# Helix packing and strand pairing at the acetolactate synthase small subunit

The target is the small subunit of acetolactate synthase, the regulatory part of an enzyme in branched-chain amino acid biosynthesis. The site combines a largely nonpolar helix face with the exposed edge of a neighboring β-strand.

Target sequence: MSQNGNEPRKHTIAVLVENKFGVLSRVAGLFSARGYNIESLSVGETLDATVSRMTIVVHGDEFVIEQVMKQLHKLIDVIKVSDLTDDDHVERELMLIRINAEPQHRAEILRTADIFRAKVVDVTPLSFTLEATGDEEKLEALIELLRPMGIQELVRTGKVAIARGPKTRARKTVEPPKRPRVPDDPRVVGFAD

Starting minibinder, 63 residues: MLTPKERFQKAARRYARKLREAGLTEDAENALEAFEALWKLMPPESRISIQYKGLSFKYTIRR

In silico complex, binder last:
């Protein structure tokens, strides 16, 4: 086993798949059988309702990630696999958090929400519920500032991620397609190239 | 008092029931299989968010 510079870290993997629950079962089974460490899994439809996109955050070294990519590519329902970790990309995670809003806390909660550009989405006599989006650093900082006032409930979705748009006009493959082919470049452009 | 696993299983069965009510019975069975695998796979504090044909499942793994 090679040990060339492989410290475990988080990798953000985007997977385009057929929009069927059977494919999720197959992906989960594959990962479970191999014991990969997954911090989050987000799945949603693309513009094409028959295709969905999974955002999987995997913790591992370079060898683990290479194996994850190879194993995913072997699944018949997988259209494209992209490792976004070191590429320019946009990522966001949504959080809902309900905080104890007894009178002595209200002004600070609202000021903190304003600083983080979080939205108050529900108010009761003794609680505020905030909606926040952002990367992990932003959400963790917000949580820590709200914790002393009393967090009643917290729900997070896990991140979704998308590669930054292409810097050039079009892919090199401009000829009429004869048949579908697997892209060599992990750009997210759908299955009909 | 439900254990963390029993709480997850309850949420999974609730989601599967919603799929069946929407006429997606095969999907409901596949979903239960997927959730069982995800429970075994995902560590504490990991997050699942699934949007499928207008139905959502969101869960943070607790142990």
């Amino acid at each position: 086993m090679s040990q060339n510079g492989n410290e475990p870290r988080k990798h953000t993997i985007a997977v385009l798949v057929e929009n069927k629950f059977g494919v999720l079962s197959r992906v989960a089974g594959l990962f479970s059988a191999r014991g990969y460490n997954i911090e989050s899994l987000s799945v949603g439809e693309t513009l094409d309702a028959t295709v969905s996109r999974m955002t999987i955050v995997v913790h591992g070294d370079e060898f683990v990630i290479e194996q994850v990519m190879k194993q995913l590519h072997k699944l018949i329902d997988v259209i494209k696999v992209s490792d976004l970790t070191d590429d320019d990309h946009v990522e966001r995670e949504l959080m809902l958090i309900r905080i104890n809003a007894e009178p002595q806390h209200r002004a600070e909660i609202l000021r903190t929400a304003d600083i983080f550009r979080a939205k108050v989405v529900d108010v009761t006599p003794l609680s505020f519920t905030l909606e926040a989006t952002g990367d992990e650093e932003k959400l963790e900082a917000l949580i820590e500032l709200l914790r002393p006032m009393g967090i009643q409930e917290l729900v997070r979705t896990g991140k979704v991620a998308i590669a930054r748009g292409p810097k050039t006009r079009a892919r090199k493959t401009v000829e009429p397609p004869k048949r579908p082919r697997v892209p060599d470049d992990p750009r997210v452009v759908g299955f009909a190239d | 008092m439900l254990t963390p696993k029993e709480r997850f299983q309850k949420a999974a069965r609730r989601y599967a029931r919603k799929l069946r009510e929407a006429g997606l019975t095969e999907d409901a069975e596949n979903a239960l299989e997927a959730f069982e695998a995800l429970w075994k796979l995902m560590p504490p504090e990991s997050r699942i968010s699934i949007q499928y044909k207008g139905l959502s499942f969101k869960y943070t793994i607790r142990r």

The binder's second helix lies against target Leu24, Ser25, Ala28 and Ser32, while its first strand forms backbone hydrogen bonds with target Glu39, Leu41 and Val43. Several binder side chains gather around target Phe21. All structures and changes in binding described here are computed, and none has been checked by experiment. Each trial modifies the best design so far and is compared with it.

## Trial 1: M42L

Binder Met42, in the loop after the second helix, rests against target Ile38 and Ser40. With leucine in its place, the design is predicted to bind worse. No reliable bound arrangement emerges, so the cause is uncertain, though a branched side chain may fit less easily than flexible methionine.

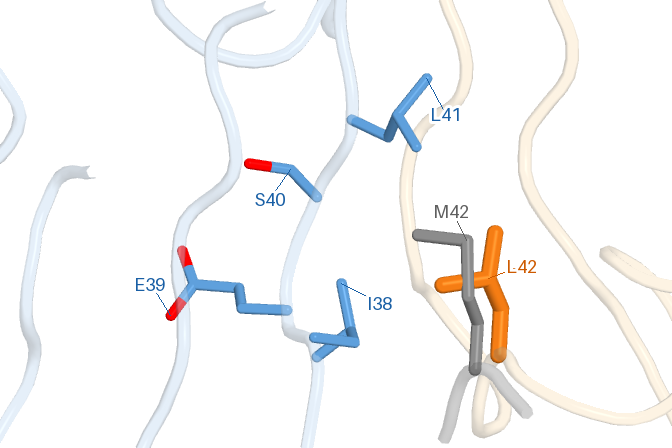
M42L, with the old side chain in gray, the new one in orange, and target Ile38, Glu39, Ser40 and Leu41 in blue. In every panel, a dashed line is a polar contact in that particular model; the text counts only contacts that most of the models share.

## Trial 2: L19F and S46Q

Leu19, in the binder's first helix, grazes target Phe21, and Ser46, in its first strand, touches target Glu39. Substituting phenylalanine and glutamine, respectively, gives a design predicted to bind far worse. Its position on the target is unresolved. Either larger side chain could crowd the interface, but their effects cannot be separated.

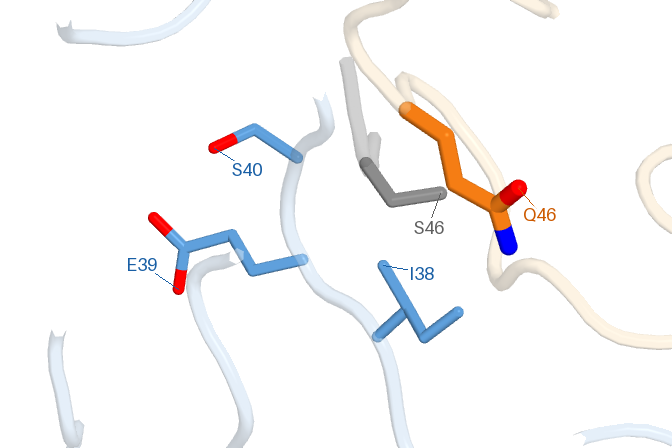
S46Q beside target Ile38, Glu39 and Ser40.

## Trial 3: R47Y

Binder Arg47 pairs its strand backbone with target Glu39 and Leu41, forms a salt bridge with Glu93, and lies against Gly158 and the like-charged Arg156. The tyrosine variant is predicted to bind worse, and the starting design stays. The new contacts cannot be established, but losing the salt bridge plausibly costs more than relief from repulsion returns.

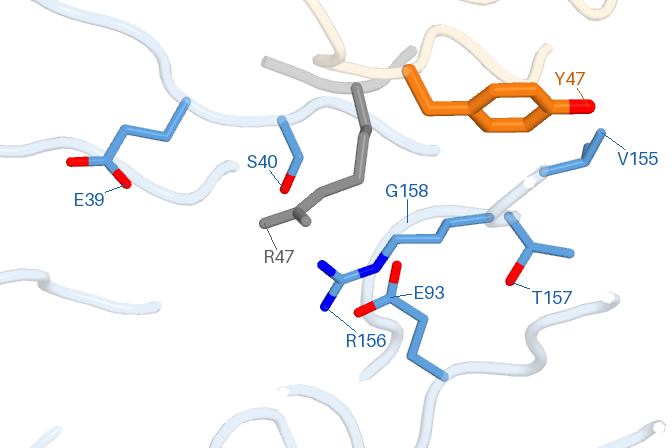
R47Y with target Glu39, Glu93, Arg156 and Gly158.

## Trial 4: A37H and Q51N

Histidine replaces Ala37, which touches target Ala28 from the binder's second helix, and asparagine replaces Gln51, whose strand backbone bonds to target Val43. The pair is predicted to bind better, and both substitutions are carried forward.

His37 reaches across target Ala28, Gly29 and Ser32, Asn51 keeps the backbone bond, and binder Leu41 gains contact with target Ala28. Broader coverage of the target helix is a likely reason, although neither substitution is tested alone.

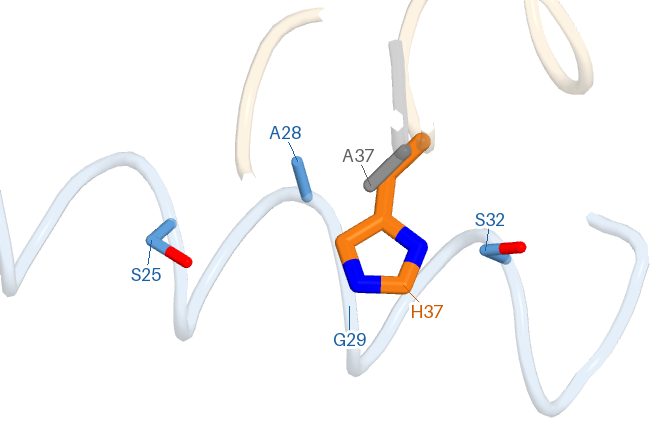
A37H facing target Ser25, Ala28, Gly29 and Ser32.

## Trial 5: M42S

Binder Met42, still against target Ile38 and Ser40, becomes a small, polar serine. Predicted binding is about the same, so methionine stays. Ser42 only brushes Ile38, while binder Pro43 comes into contact with target Asn37. Methionine's packing thus appears dispensable here, and the earlier leucine result may reflect shape, although it arose in a different background.

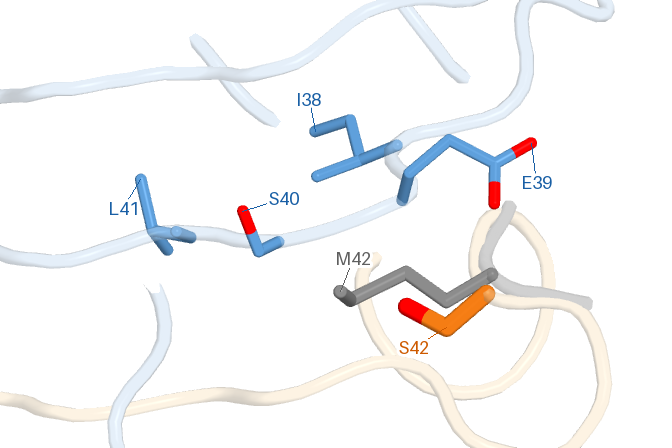
M42S near target Ile38, Glu39, Ser40 and Leu41.

## Trial 6: L38H

From the second helix, binder Leu38 meets target Ala28 and Leu41. A design with histidine here is predicted to bind far worse and is set aside. It has no dependable modeled placement. A polar ring is probably ill suited to this nonpolar patch between the target's helix and strand, where it would shed water with few hydrogen bonds to compensate.

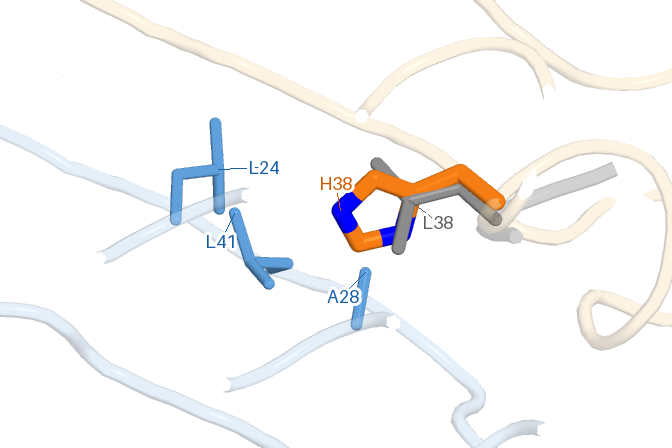
L38H among target Leu24, Ala28 and Leu41.

## Trial 7: M42Y and Y52M

Tyrosine replaces binder Met42, next to target Ile38 and Ser40, while methionine replaces binder Tyr52, a strand residue lying against target Asn19, Lys20 and Phe21. The prediction is for much worse binding, with no trustworthy geometry to inspect. A bulky ring may crowd position 42, position 52 may miss its flat aromatic surface, or both.

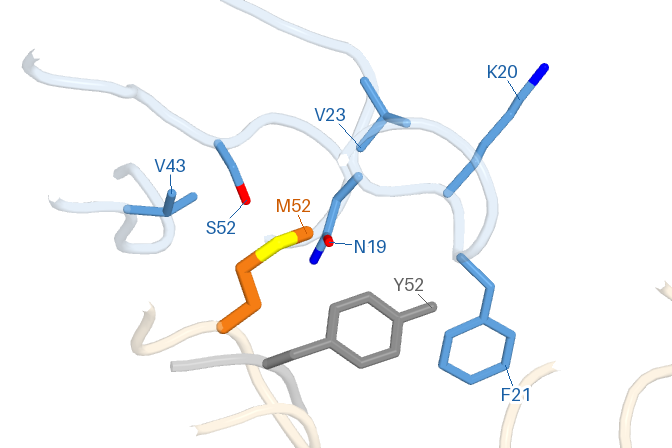
Y52M with target Asn19, Lys20, Phe21 and Val43.

## Trial 8: H37Y and I50R

Binder His37, spanning target Ala28, Gly29 and Ser32, becomes tyrosine. Binder Ile50, which projects from the strand toward target Phe21, Leu24 and Val43, becomes arginine. This variant is predicted to bind far worse, and how it would sit is unclear. Burying a charge among hydrophobic side chains is a plausible cause, but the larger ring at position 37 may contribute.

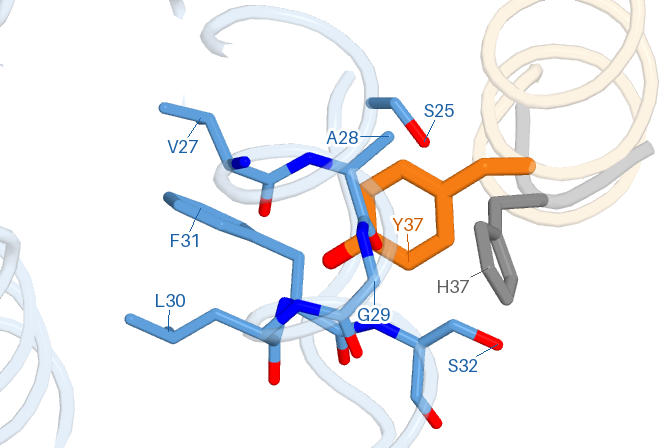
H37Y, overlaid on the earlier design's pose, with target Ser25, Ala28, Gly29 and Ser32.

## Trial 9: R47Y

Tyrosine again replaces binder Arg47, the salt-bridge partner of target Glu93, now in the design carrying His37 and Asn51. The result is predicted to bind far worse, so arginine remains.

Tyr47 preserves the backbone pairing, touches target Ser40 and hydrogen-bonds to target Arg156, and binder Ser49 gains a bond to the backbone of target Thr157. The salt bridge, however, is gone. Both trials of this substitution suggest that the charge pair matters, and here the added hydrogen bonds do not appear to replace it.

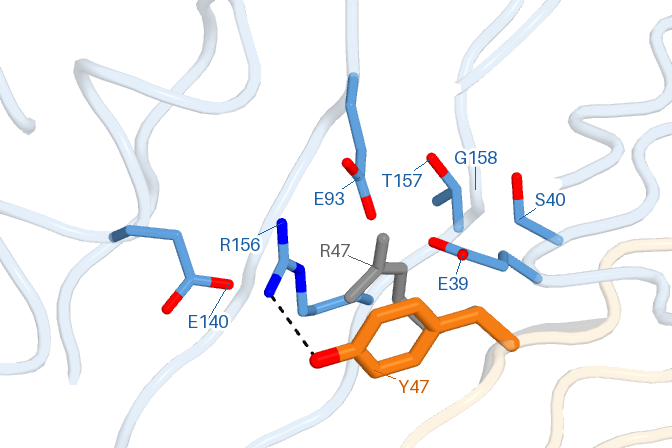
R47Y amid target Glu39, Ser40, Glu93, Arg156 and Thr157.

## Trial 10: S49A

Binder Ser49 pairs with the backbone of target Leu41 and Val43 and touches Ser42 and Thr157. Trimmed to alanine, it yields a design predicted to bind worse. Ala49 retains the pairing and the Ser42 contact but no longer reaches Thr157, which suggests that the hydroxyl is useful against this polar neighbor.

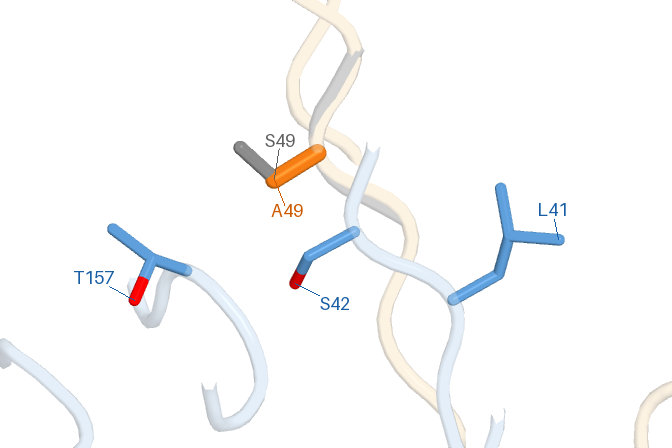
S49A beside target Leu41, Ser42 and Thr157.

## Trial 11: L41A

At the end of the second helix, binder Leu41 contacts target Ala28, Phe31, Ser32 and Ile38. The alanine variant is predicted to bind better and becomes the best design so far.

Ala41 gives up Ala28, keeps the other contacts and forms a backbone hydrogen bond with Ile38. Binder Leu19, Lys40 and Pro43 now meet target Phe21, Ser32 and Asn37, respectively, although binder Arg47 loses its packing against target Glu93. The smaller side chain probably lets the end of the helix settle closer.

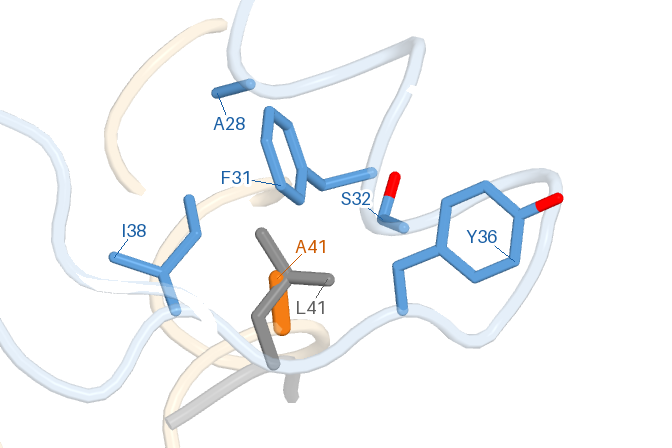
L41A with target Ala28, Phe31, Ser32, Tyr36 and Ile38.

## Trial 12: Y52F

Phenylalanine removes the hydroxyl from binder Tyr52, which lies on target Asn19, Lys20 and Phe21. Predicted binding is essentially unchanged, and tyrosine is retained. Phe52 makes the same contacts, while binder Asp27 gains a hydrogen bond to the backbone of target Phe21. The ring therefore seems to be the useful part of this residue.

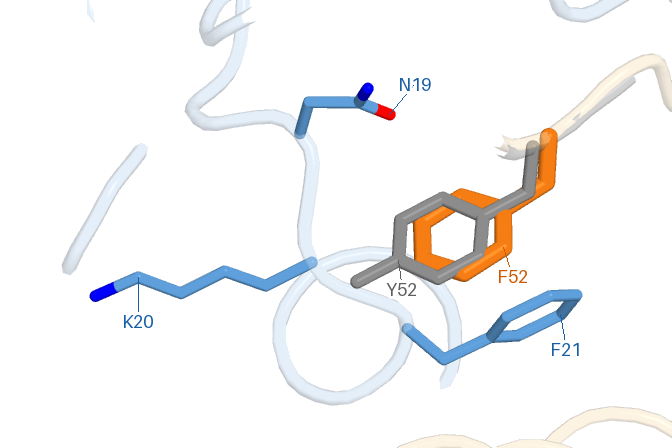
Y52F against target Asn19, Lys20 and Phe21.

## Trial 13: N30Y

Asn30, in the binder's second helix, touches target Phe21 and Gly22. With tyrosine there, the design is predicted to bind about as well, and the substitution is not kept. Tyr30 has the same neighbors, so the position apparently has room for a ring but offers it little more to grip.

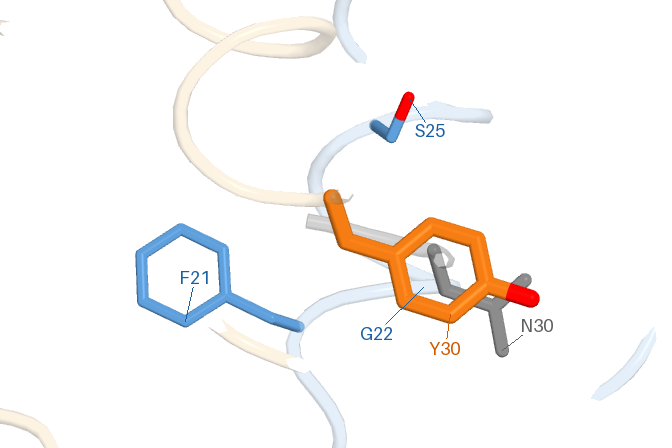
N30Y near target Phe21, Gly22 and Ser25.

## Trial 14: D27W and H37N

In the second helix, tryptophan replaces binder Asp27, a neighbor of target Phe21. Asparagine replaces binder His37, which covers target Ala28, Gly29 and Ser32 and by now hydrogen-bonds to Ser32. The combination is predicted to bind worse.

Asn37 reproduces the histidine's contacts, hydrogen bond included, whereas Trp27 shifts to target Asn19 and Lys20. Binder Tyr15, Leu19 and Ala31 all lose touch with Phe21, although binder Glu26 gains it and binder Ile50 reaches target Leu41. Disruption of the cluster around Phe21 is the likelier explanation, but neither substitution is isolated.

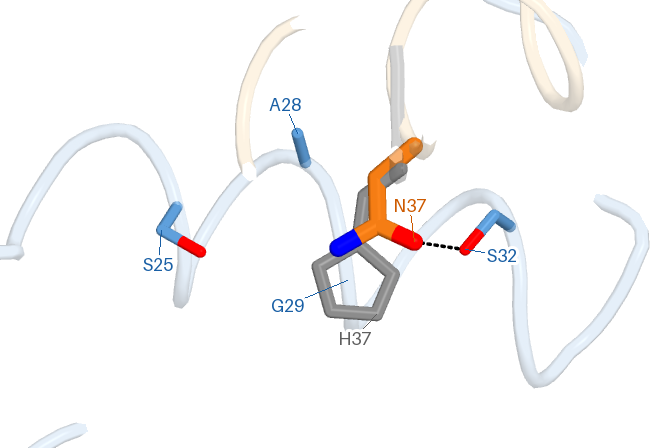
H37N facing target Ser25, Ala28, Gly29 and Ser32.

## Trial 15: L19I and K53I

Isoleucine replaces both binder Leu19, which rests on target Phe21, and binder Lys53, a loop residue whose backbone hydrogen-bonds to target Glu45. Binding is predicted to be much worse, and the complex cannot be modeled with confidence. A β-branched residue might disturb the first helix near Phe21, or the loop might favor a polar side chain. The trial cannot distinguish these possibilities.

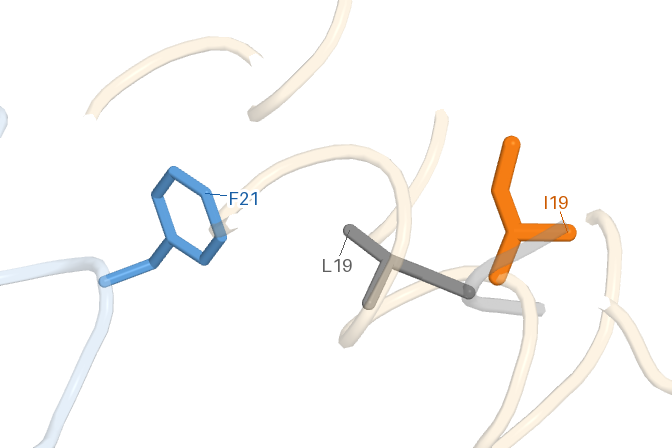
L19I, overlaid on the earlier design's pose, with target Phe21.

## Trial 16: K58I

Lys58, in the binder's second strand, touches target Thr157 in the starting design but has no persistent target contact in the best design so far. With isoleucine, the design is predicted to bind better, and the substitution is kept. Ile58 only skims target Val155 and Arg156, so contacts do not explain the gain. Isoleucine's preference for β-strands, or removal of a positive charge near Arg156, might help.

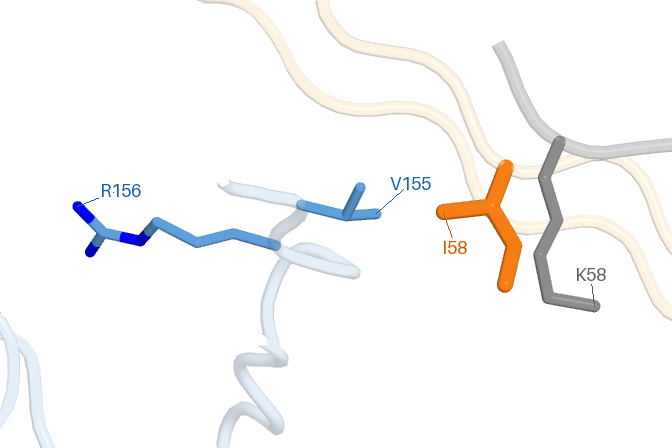
K58I beside target Val155 and Arg156.

## The design with A37H, L41A, Q51N and K58I

The best design overall: MLTPKERFQKAARRYARKLREAGLTEDAENALEAFEHLWKAMPPESRISINYKGLSFIYTIRR

It is predicted to bind far better than the starting design, with a confidently modeled interface. Binder Arg47 both contacts target Glu93 and forms the salt bridge with it. Binder Glu33 hydrogen-bonds to target Ser25, and binder Ser46 to the backbone of target Ile38.

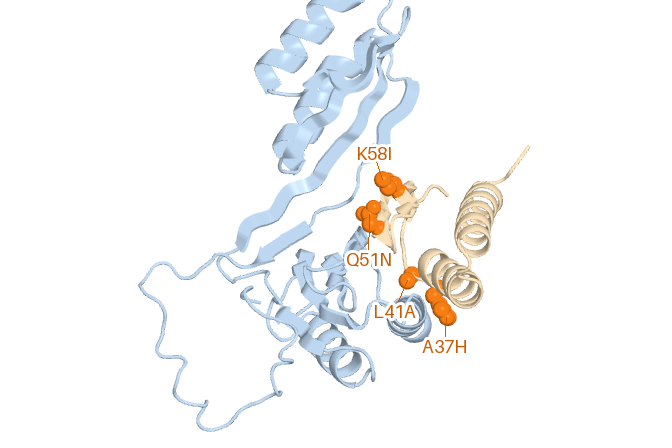
The whole final complex, with the target in pale blue, the binder in pale orange and the side chains that differ from the start as orange spheres.

## What this target wants from a binder

The predictions favor a binder that pairs with the target's strand edge through positions 47, 49 and 51 while covering the adjacent nonpolar surface. Aliphatic Leu38 and Ile50 suit that surface, and binder Tyr15, Leu19, Ala31 and an aromatic ring at 52 help enclose target Phe21. Along the strand, the predictions prefer arginine at 47 for target Glu93 and serine at 49 for target Thr157.

They also favor a small alanine at binder position 41 and isoleucine over lysine at 58. Histidine at 37, able to hydrogen-bond to target Ser32, is supported only together with asparagine at 51. Tyrosine at 30, serine at 42 and phenylalanine at 52 are tolerated without predicted benefit.

The substitutions to avoid, on these predictions, are histidine at 38, leucine at 42, tyrosine at 47 and alanine at 49. Paired trials add more tentative warnings against a charge at 50, tryptophan at 27, reshaping Leu19 or removing the ring at 52, all binder positions that border target Phe21.